Researcher: The surface this binder covers is mostly a greasy helix near the N-terminus of its target, a C2 domain-containing protein from Triplophysa, along with neighbouring polar loops and strands. The binder is a helical minibinder of 91 residues.

The target sequence is: MAFLYDVRLAFLVMLMLAQHLELTSAGVRVTGLRAENLSGADPSGNQADAYVKVNCNGVFRSMTEHRTDTDDPQWSAEFIIKNCEVGDTLALEVWDKDLIFDDHLYTCIIELKSGSYRITCPNKYYGTLYFDYIMF

The starting binder is: SSRVIEALIELSAKFESGDPGFFKELRELYKDLVKNASTESLKKIKEIVKKIVKAMKKEGGESKKYKEALDFFEWLAKLLEKELERREKAA

Structure prediction before any mutation:
């Protein structure tokens, strides 16, 4: 290991380890977020102003923009969620944006599996969430 | 990614010029990389870094830059252990 005692070689090792860690980033890519037949919790009966919060192992990671006045939203947001691996729990919370307090409609919970999947997540009262995910 | 490649290029320039911010920026880069890497890779790199620390302590280099490099690898070993511990508790 003689090269590790040279400060320039120690620096090269620092760069090589950094590159290795970058190349072995692991996580889940979430795309194709949409829902159908949402029912808002708004007492007035208006269409939902829905958005989705994404959690991994109970930790909030990201959320979509909201989609105003539609029960059939499509979100443009795509997520690359690192440190979220096979066997982890992905939770997508569907929320309806309100003037004072947003309403949680339901949560889609899945255990992440290796590969690529198209998920359909129905709820008896609040519609169906659709999304794709791929583990990398 | 181009982001990490650009960071490595800037760090290489700072190392060559002797910029005093080199290790601070390197540590920030590693905090991000360790947060995002696979658990398997973190375990592998932790064992490698531990061997590097052991080898450097046995050699006992005296230069300031050698000691700073040793401090970095010791810091990195602790960062890796803390992150792996955090992931194990979250599972």
């Amino acid at each position: 290991m003689a090269f590790l005692y040279d400060v320039r070689l120690a620096f090269l090792v620092m760069l090589m380890l950094a590159q290795h860690l970058e190349l072995t980033s692991a996580g889940v890519r979430v795309t194709g977020l949409r829902a159908e037949n949402l029912s808002g919790a708004d007492p007035s009966g208006n269409q939902a102003d829905a958005y989705v919060k994404v959690n991994c192992n109970g930790v909030f990671r990201s959320m979509t923009e909201h989609r105003t006045d539609t029960d059939d939203p499509q979100w443009s947001a795509e997520f690359i969620i690192k440190n979220c691996e096979v066997g982890d729990t992905l939770a997508l919370e569907v929320w309806d944006k309100d003037l004072i307090f947003d309403d949680h409609l339901y949560t889609c919970i899945i255990e992440l599996k290796s590969g690529s999947y198209r998920i359909t997540c129905p709820n008896k009262y609040y519609g169906t969430l659709y999304f794709d995910y791929i583990m990398f | 990614s181009s982001r990490v490649i650009e960071a490595l290029i800037e760090l290489s320039a700072k190392f060559e010029s002797g910029d005093p911010g080199f290790f601070k920026e390197l540590r920030e880069l590693y905090k991000d990389l360790v947060k995002n890497a696979s658990t398997e890779s973190l375990k592998k790199i932790k064992e490698i870094v531990k061997k590097i620390v052991k080898a450097m302590k046995k050699e006992g280099g005296e230069s300031k830059k050698y000691k700073e490099a040793l401090d970095f690898f010791e810091w990195l070993a602790k960062l890796l252990e803390k992150e792996l511990e955090r992931r194990e508790k979250a599972a």

Modeller: All the structures and outcomes here are model predictions, untested by experiment. We compare each mutant with the parent sequence, meaning the best design up to that point.

Researcher: After K44E, does the binder attach to the target better than before?

Modeller: No, it is predicted to attach about as before. K44, in the binder's third helix, has no steady partner, and glutamate only grazes the target's H20. Binder E59 gains a hydrogen bond to target Y5, while binder S41 loses one to H20. The charge here seems to matter little, and the parent sequence stays.

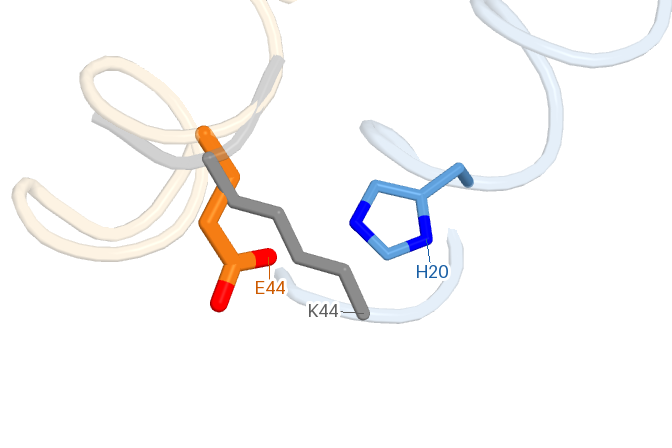
K44E beside target H20, with the old side chain in gray, the new one in orange and the target's residues in blue. These views use one predicted model apiece and draw its polar contacts as dashes; the description keeps to bonds found in a majority of the models.

Researcher: Does A37L strengthen the binder's hold?

Modeller: No, predicted binding gets far weaker. A37 sits in the loop between the binder's second and third helices, resting against target L21. With leucine there is no reliable bound arrangement to inspect, but a plausible inference is that the spot has room only for a small side chain. We keep alanine.

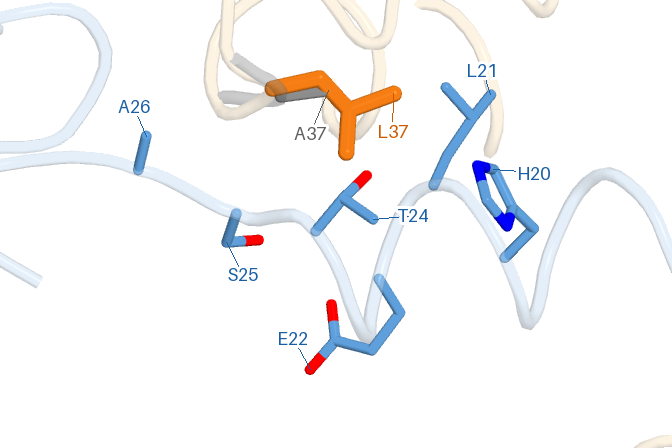
A37L laid onto the parent sequence's pose, with target H20, L21, E22, T24, S25 and A26.

Researcher: Might the mutant with S41K and I45V be expected to bind more poorly?

Modeller: No, it should bind better, and it becomes the parent sequence. Both positions are in the third helix. S41 hydrogen-bonds to target H20 and T24. The longer lysine still leans on T24, but bonds to the backbone of target L23 and reaches N83. Valine at 45 lies against target L17 and L21, where isoleucine meets H20 and L21, so its partners are now wholly hydrophobic. Either mutation, or both, could supply the gain.

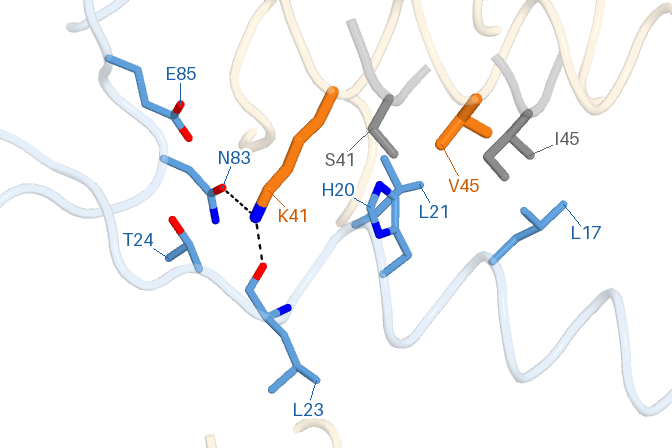
S41K and I45V with target L17, H20, L21, L23, T24, N83 and E85.

Researcher: Explain what N36T and I52H together do to binding.

Modeller: They enhance it in the prediction, and both carry forward. At the end of the second helix, residue 36 bonds to target R61 through its own backbone, whether asparagine or threonine. In the third helix, I52 only skims target V13 and L17, whereas histidine packs against V13 and Y5 and hydrogen-bonds to Y5. A polar ring suits a tyrosine neighbour, though neither mutation is assessed alone.

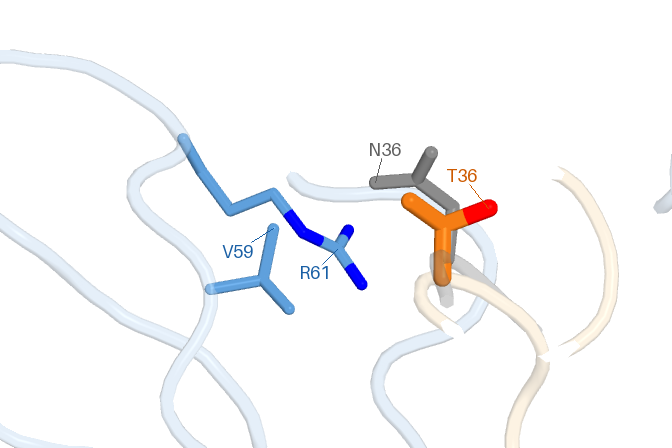
N36T with target V59 and R61.

Researcher: What does E40R do to the strength of the complex?

Modeller: It is predicted to strengthen it. E40, early in the third helix, has no lasting contact, while arginine forms a salt bridge with target E85. Replacing a negative charge with a positive one beside this acidic residue probably explains the gain. R40 joins the parent sequence.

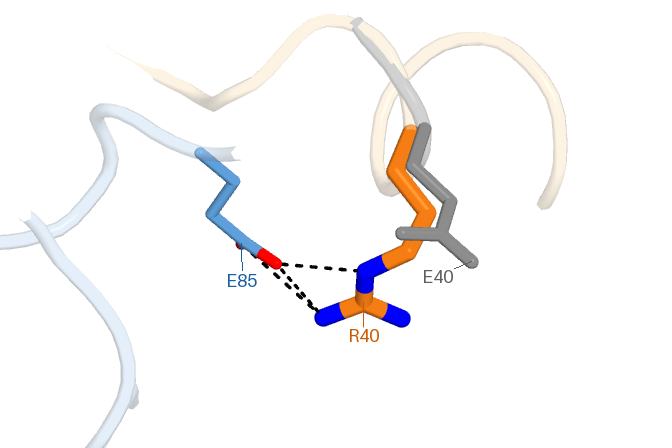
E40R with target E85.

Researcher: In which direction does S38K with T39R push binding?

Modeller: Steeply downward, by prediction, so neither is kept. Binder loop residue S38 nestles against target N83 and E85, hydrogen-bonding to both, and T39, which begins the third helix, bonds to target D88. The mutant has no dependable docked structure. Positive charge might seem apt near these acids, but the short hydroxyl side chains may provide a close fit that long ones cannot. I cannot separate the two mutations.

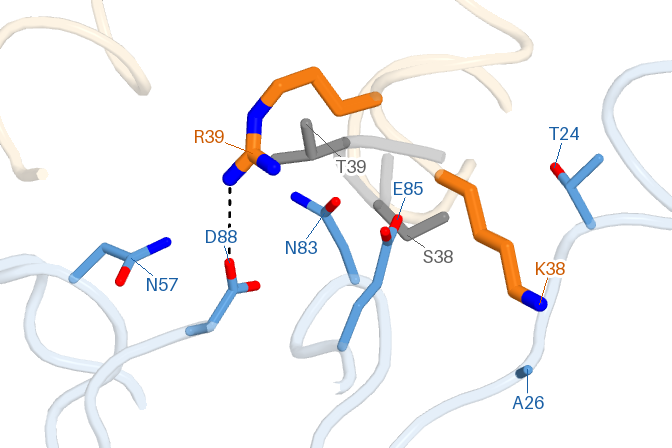
S38K and T39R with target T24, A26, N57, N83, E85 and D88.

Researcher: Does the binder attach better after Y30M?

Modeller: No, it is predicted to attach far less well. From the second helix, Y30 spreads over target L17, A18 and L21 and hydrogen-bonds to the backbone of M14 and A18. Methionine keeps only the packing against A18. It has neither a broad ring nor a hydroxyl, which likely accounts for the loss, so tyrosine stays.

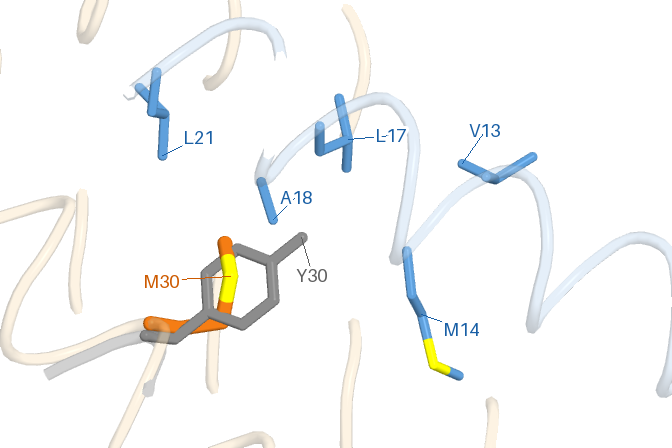
Y30M with target V13, M14, L17, A18 and L21.

Researcher: Does Y30L strengthen the hold?

Modeller: No, modelled binding gets much weaker, and it is dropped. Leucine makes none of tyrosine's hydrogen bonds and merely brushes target M14. The binder's N-terminal stretch also loses contacts with target F11, L15 and E22. Hydrophobicity alone appears insufficient at position 30.

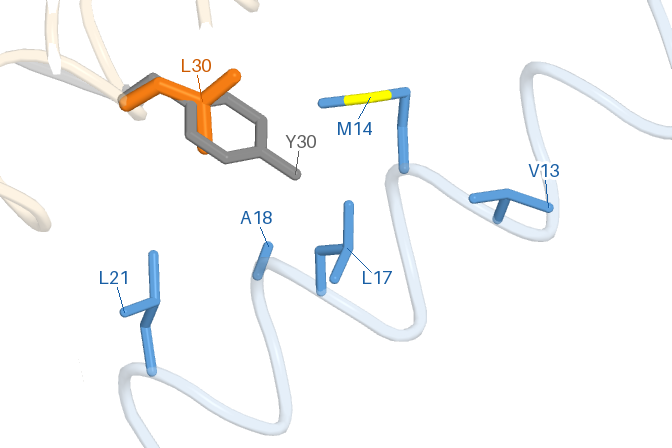
Y30L with target V13, M14, L17, A18 and L21.

Researcher: Might E62K be expected to bind more poorly?

Modeller: No, predicted binding is similar. Position 62 lies in the loop before the binder's fourth helix, and neither glutamate nor lysine holds a contact with the target. The reversed charge presumably has nothing to act on, and the parent sequence is unchanged.

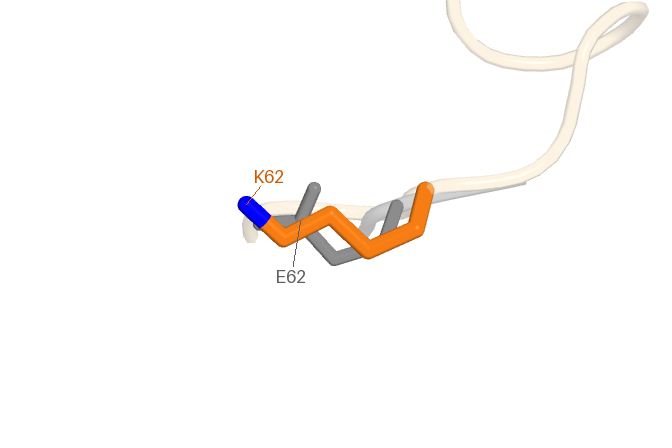
E62K, with no target residue near enough to be drawn.

Researcher: Explain what L29F with L33K does to binding.

Modeller: The pair severely impairs predicted binding and is set aside. Both are in the second helix. Phenylalanine firms up L29's faint contact with target A18. L33 packs against target A18, L21 and E22, while lysine gives up A18 and forms a salt bridge with E22. Binder S1 also loses its hydrogen bonding to E22. A charge on this greasy patch could be costly, but so could the added bulk at 29.

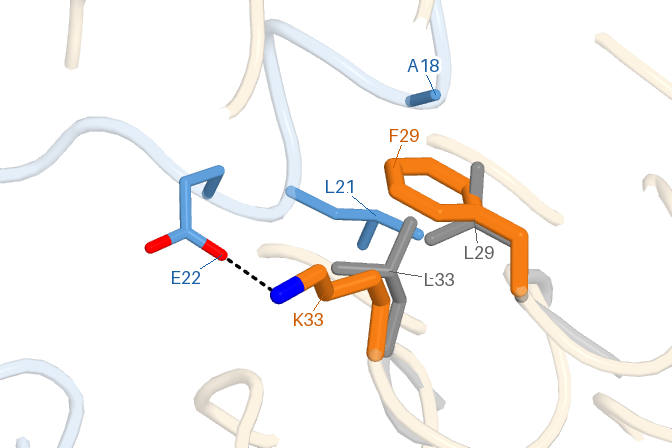
L29F and L33K with target A18, L21 and E22.

Researcher: What does A37K do to the strength of the complex?

Modeller: It weakens it greatly in the model. Lysine keeps alanine's contact with target L21, reaches N83 and forms a salt bridge with E22. However, binder Y30 comes away from L21, and binder K41 loses its bond to the backbone of target H20. Together with A37L, this suggests that a larger residue here disturbs the surrounding fit. Alanine remains.

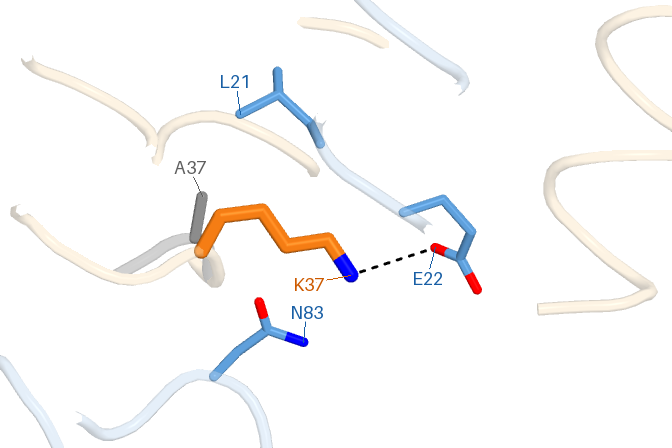
A37K with target L21, E22 and N83.

Researcher: In which direction does A69L push binding?

Modeller: Downward, the prediction says, so it is not kept. In the fourth helix, A69 lightly touches target A10 and M14. Leucine packs against target V7 and A10, but binder F15 loses target F11, and binder F22 loses M14. The extra bulk may prop the helices apart, costing more than it adds.

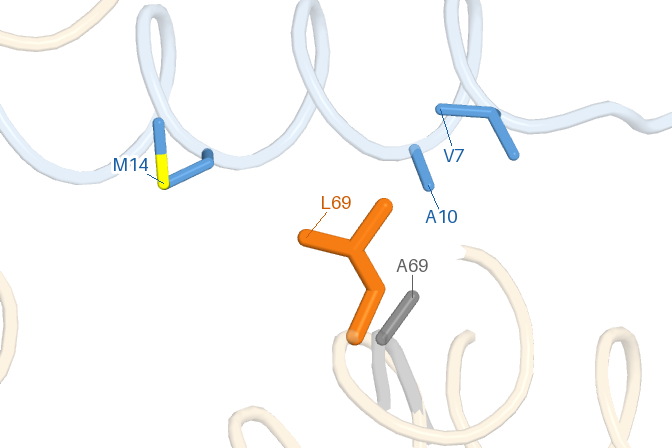
A69L with target V7, A10 and M14.

Researcher: With Y30F and K65V, does the binder attach better?

Modeller: No, it is predicted to attach less well, and we keep neither. Phenylalanine preserves the packing against target L17, A18 and L21, but lacks the hydroxyl that bonds to the target's backbone. Position 65, in the fourth helix, meets target V7 as either lysine or valine. The loss is milder than with Y30M or Y30L, which suggests that ring and hydroxyl both contribute, although K65V clouds the comparison.

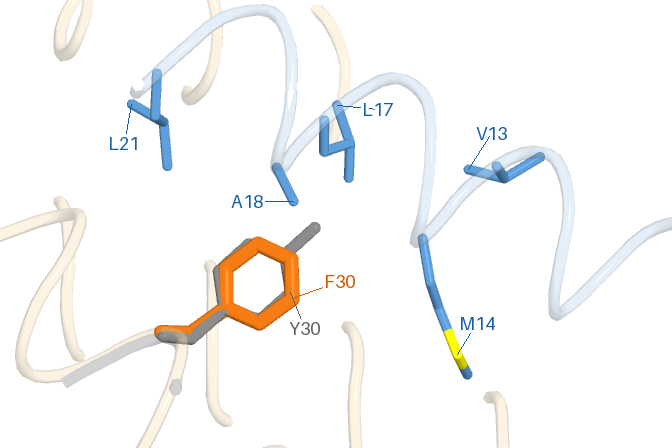
Y30F with target V13, M14, L17, A18 and L21.

Researcher: Does K41R strengthen the hold?

Modeller: No, computed binding gets weaker, so lysine stays. In the current parent sequence, K41 lies against target L21 and bonds to the backbone of H20 and L23. Arginine just rests on target T24. The charge is the same, so I infer that lysine's compact tip fits where the helix ends and arginine's broad one does not.

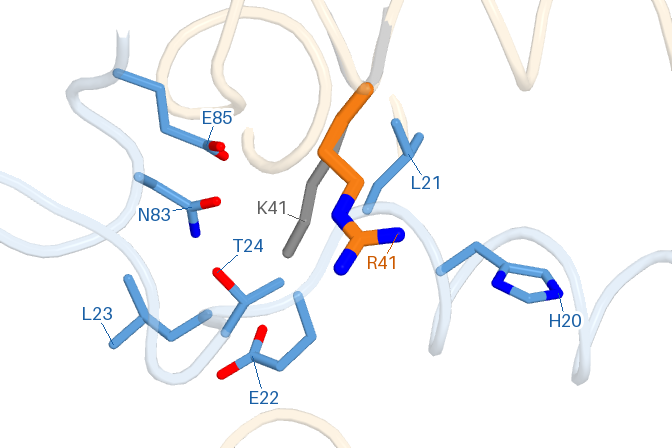
K41R with target H20, L21, E22, L23, T24, N83 and E85.

Researcher: Might Y30H with R86K be expected to bind more poorly?

Modeller: Yes, far poorer binding is expected, and the pair is discarded. Histidine loses tyrosine's hydrogen bonds and makes only glancing contact with target M14, A18 and L21. In the fourth helix, R86 bonds to the backbone of target N57, whereas lysine finds no steady partner. A smaller, more polar ring seems ill suited to position 30, but both mutations remove interactions and may share the cost.

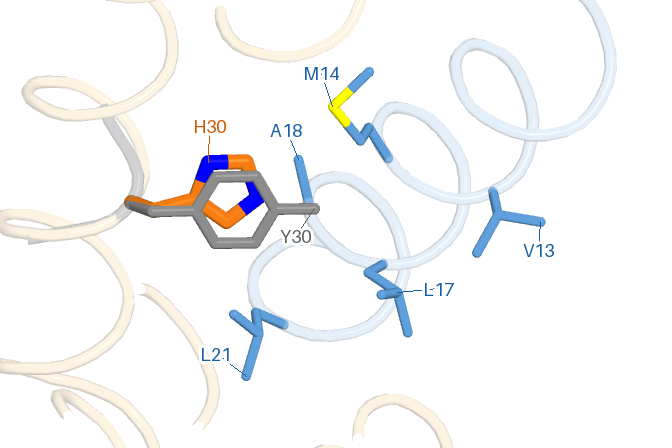
Y30H with target V13, M14, L17, A18 and L21.

Researcher: Explain what L26M does to binding.

Modeller: It enhances predicted binding, and M26 enters the parent sequence. This second-helix position packs against target M14 before and after. Elsewhere, binder L8 gains contact with target A18, and binder F15 with target R8. Flexible methionine may let the first helix settle more closely, though the contact at 26 does not itself explain the gain.

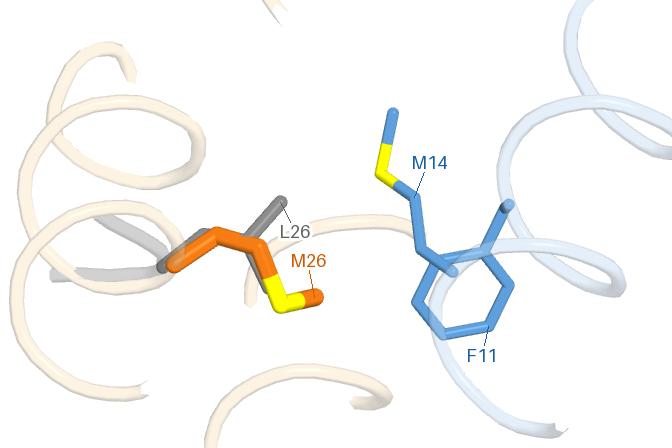
L26M with target F11 and M14.

Researcher: What does F23Y do to the strength of the complex?

Modeller: Nothing notable is predicted, so F23 stays. Either ring packs against target M14 from the second helix, and the added hydroxyl finds no partner on the target. The binder's N-terminal residues reshuffle their contacts with target A18 and E22, apparently to no net effect.

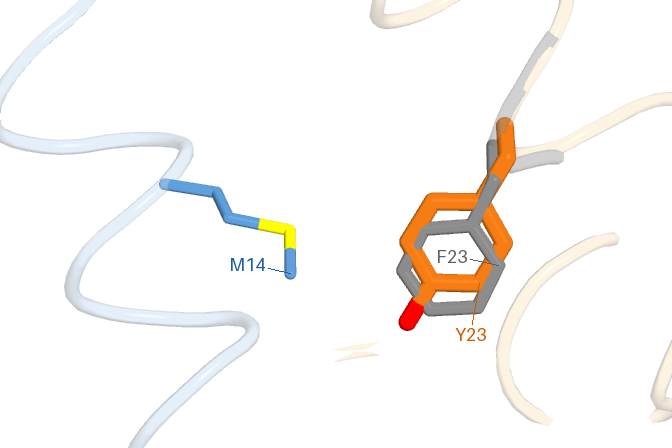
F23Y with target M14.

Researcher: In which direction does Y30M with K41N push binding?

Modeller: Far downward in the model, and neither carries forward. Methionine touches target L17 and A18 but loses L21 and the bonds to the backbone. Asparagine, shorter than lysine and uncharged, gives up the bonds to target H20, L23 and N83 and only skims the surface. Binder H52 also parts from target Y5. Y30M alone is already very damaging in an earlier parent sequence, so the share due to K41N is unclear.

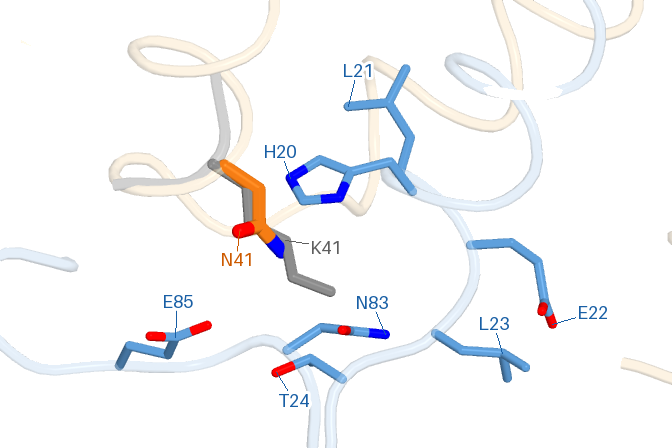
K41N with target H20, L21, E22, L23, T24, N83 and E85.

Researcher: After S2E and Y30M, does the binder attach better?

Modeller: No, it is predicted to attach much less well, and the parent sequence stands. Position 2, at the start of the first helix, has no stable target contact as serine or glutamate. Methionine again meets target L17 and A18 without tyrosine's hydrogen bonds or its contact with L21. Given Y30M alone, losing tyrosine is the likely cause.

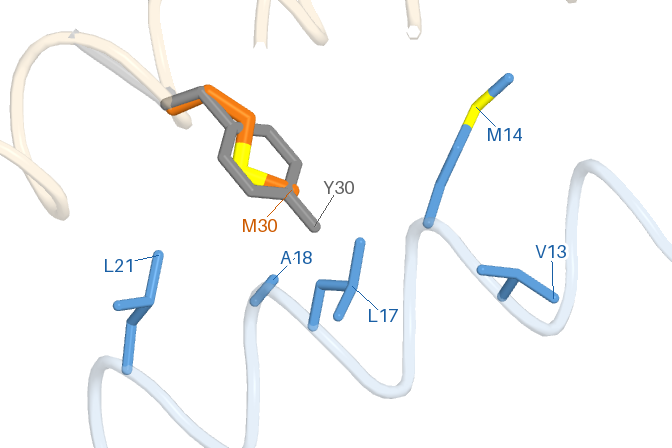
Y30M with target V13, M14, L17, A18 and L21.

Researcher: Which design is best overall?

Modeller: The one carrying L26M, N36T, E40R, S41K, I45V and I52H. It is predicted to bind far better than the starting binder, with a confidently modelled interface.

Its sequence is: SSRVIEALIELSAKFESGDPGFFKEMRELYKDLVKTASTRKLKKVKEIVKKHVKAMKKEGGESKKYKEALDFFEWLAKLLEKELERREKAA

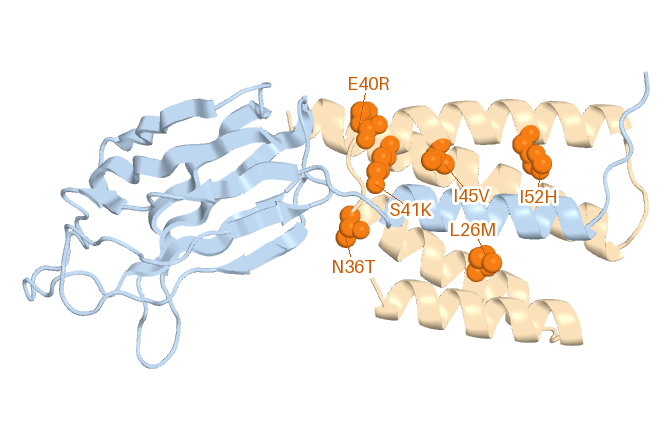
The whole final complex, with the target in pale blue, the binder in pale orange and the side chains that differ from the start as orange spheres.

Researcher: What does this target want from a binder?

Modeller: The predictions favor a close hydrophobic cover for its helix. Binder F15, F22, F23, M26, F72 and F73 enclose the stretch around target F11 and M14, while binder L33 and V45 meet target L21. Position 30 wants tyrosine, which combines broad packing with hydrogen bonding to the target's backbone. Every mutant that replaces it fares worse.

Around that cover, they favor polar side chains of suitable reach: lysine at 41 for the backbone of target H20 and L23, arginine at 40 for target E85, and short hydroxyl residues at 38 and 39 for target E85 and D88. Histidine at 52 pairs with target Y5, though its benefit is seen only alongside N36T.

They argue against enlarging A37 or A69, swapping K41 for arginine, and introducing the pairs S38K with T39R or L29F with L33K. Reversing the charge at 44 or 62 makes little difference. A new salt bridge appears to pay only when the existing fit survives.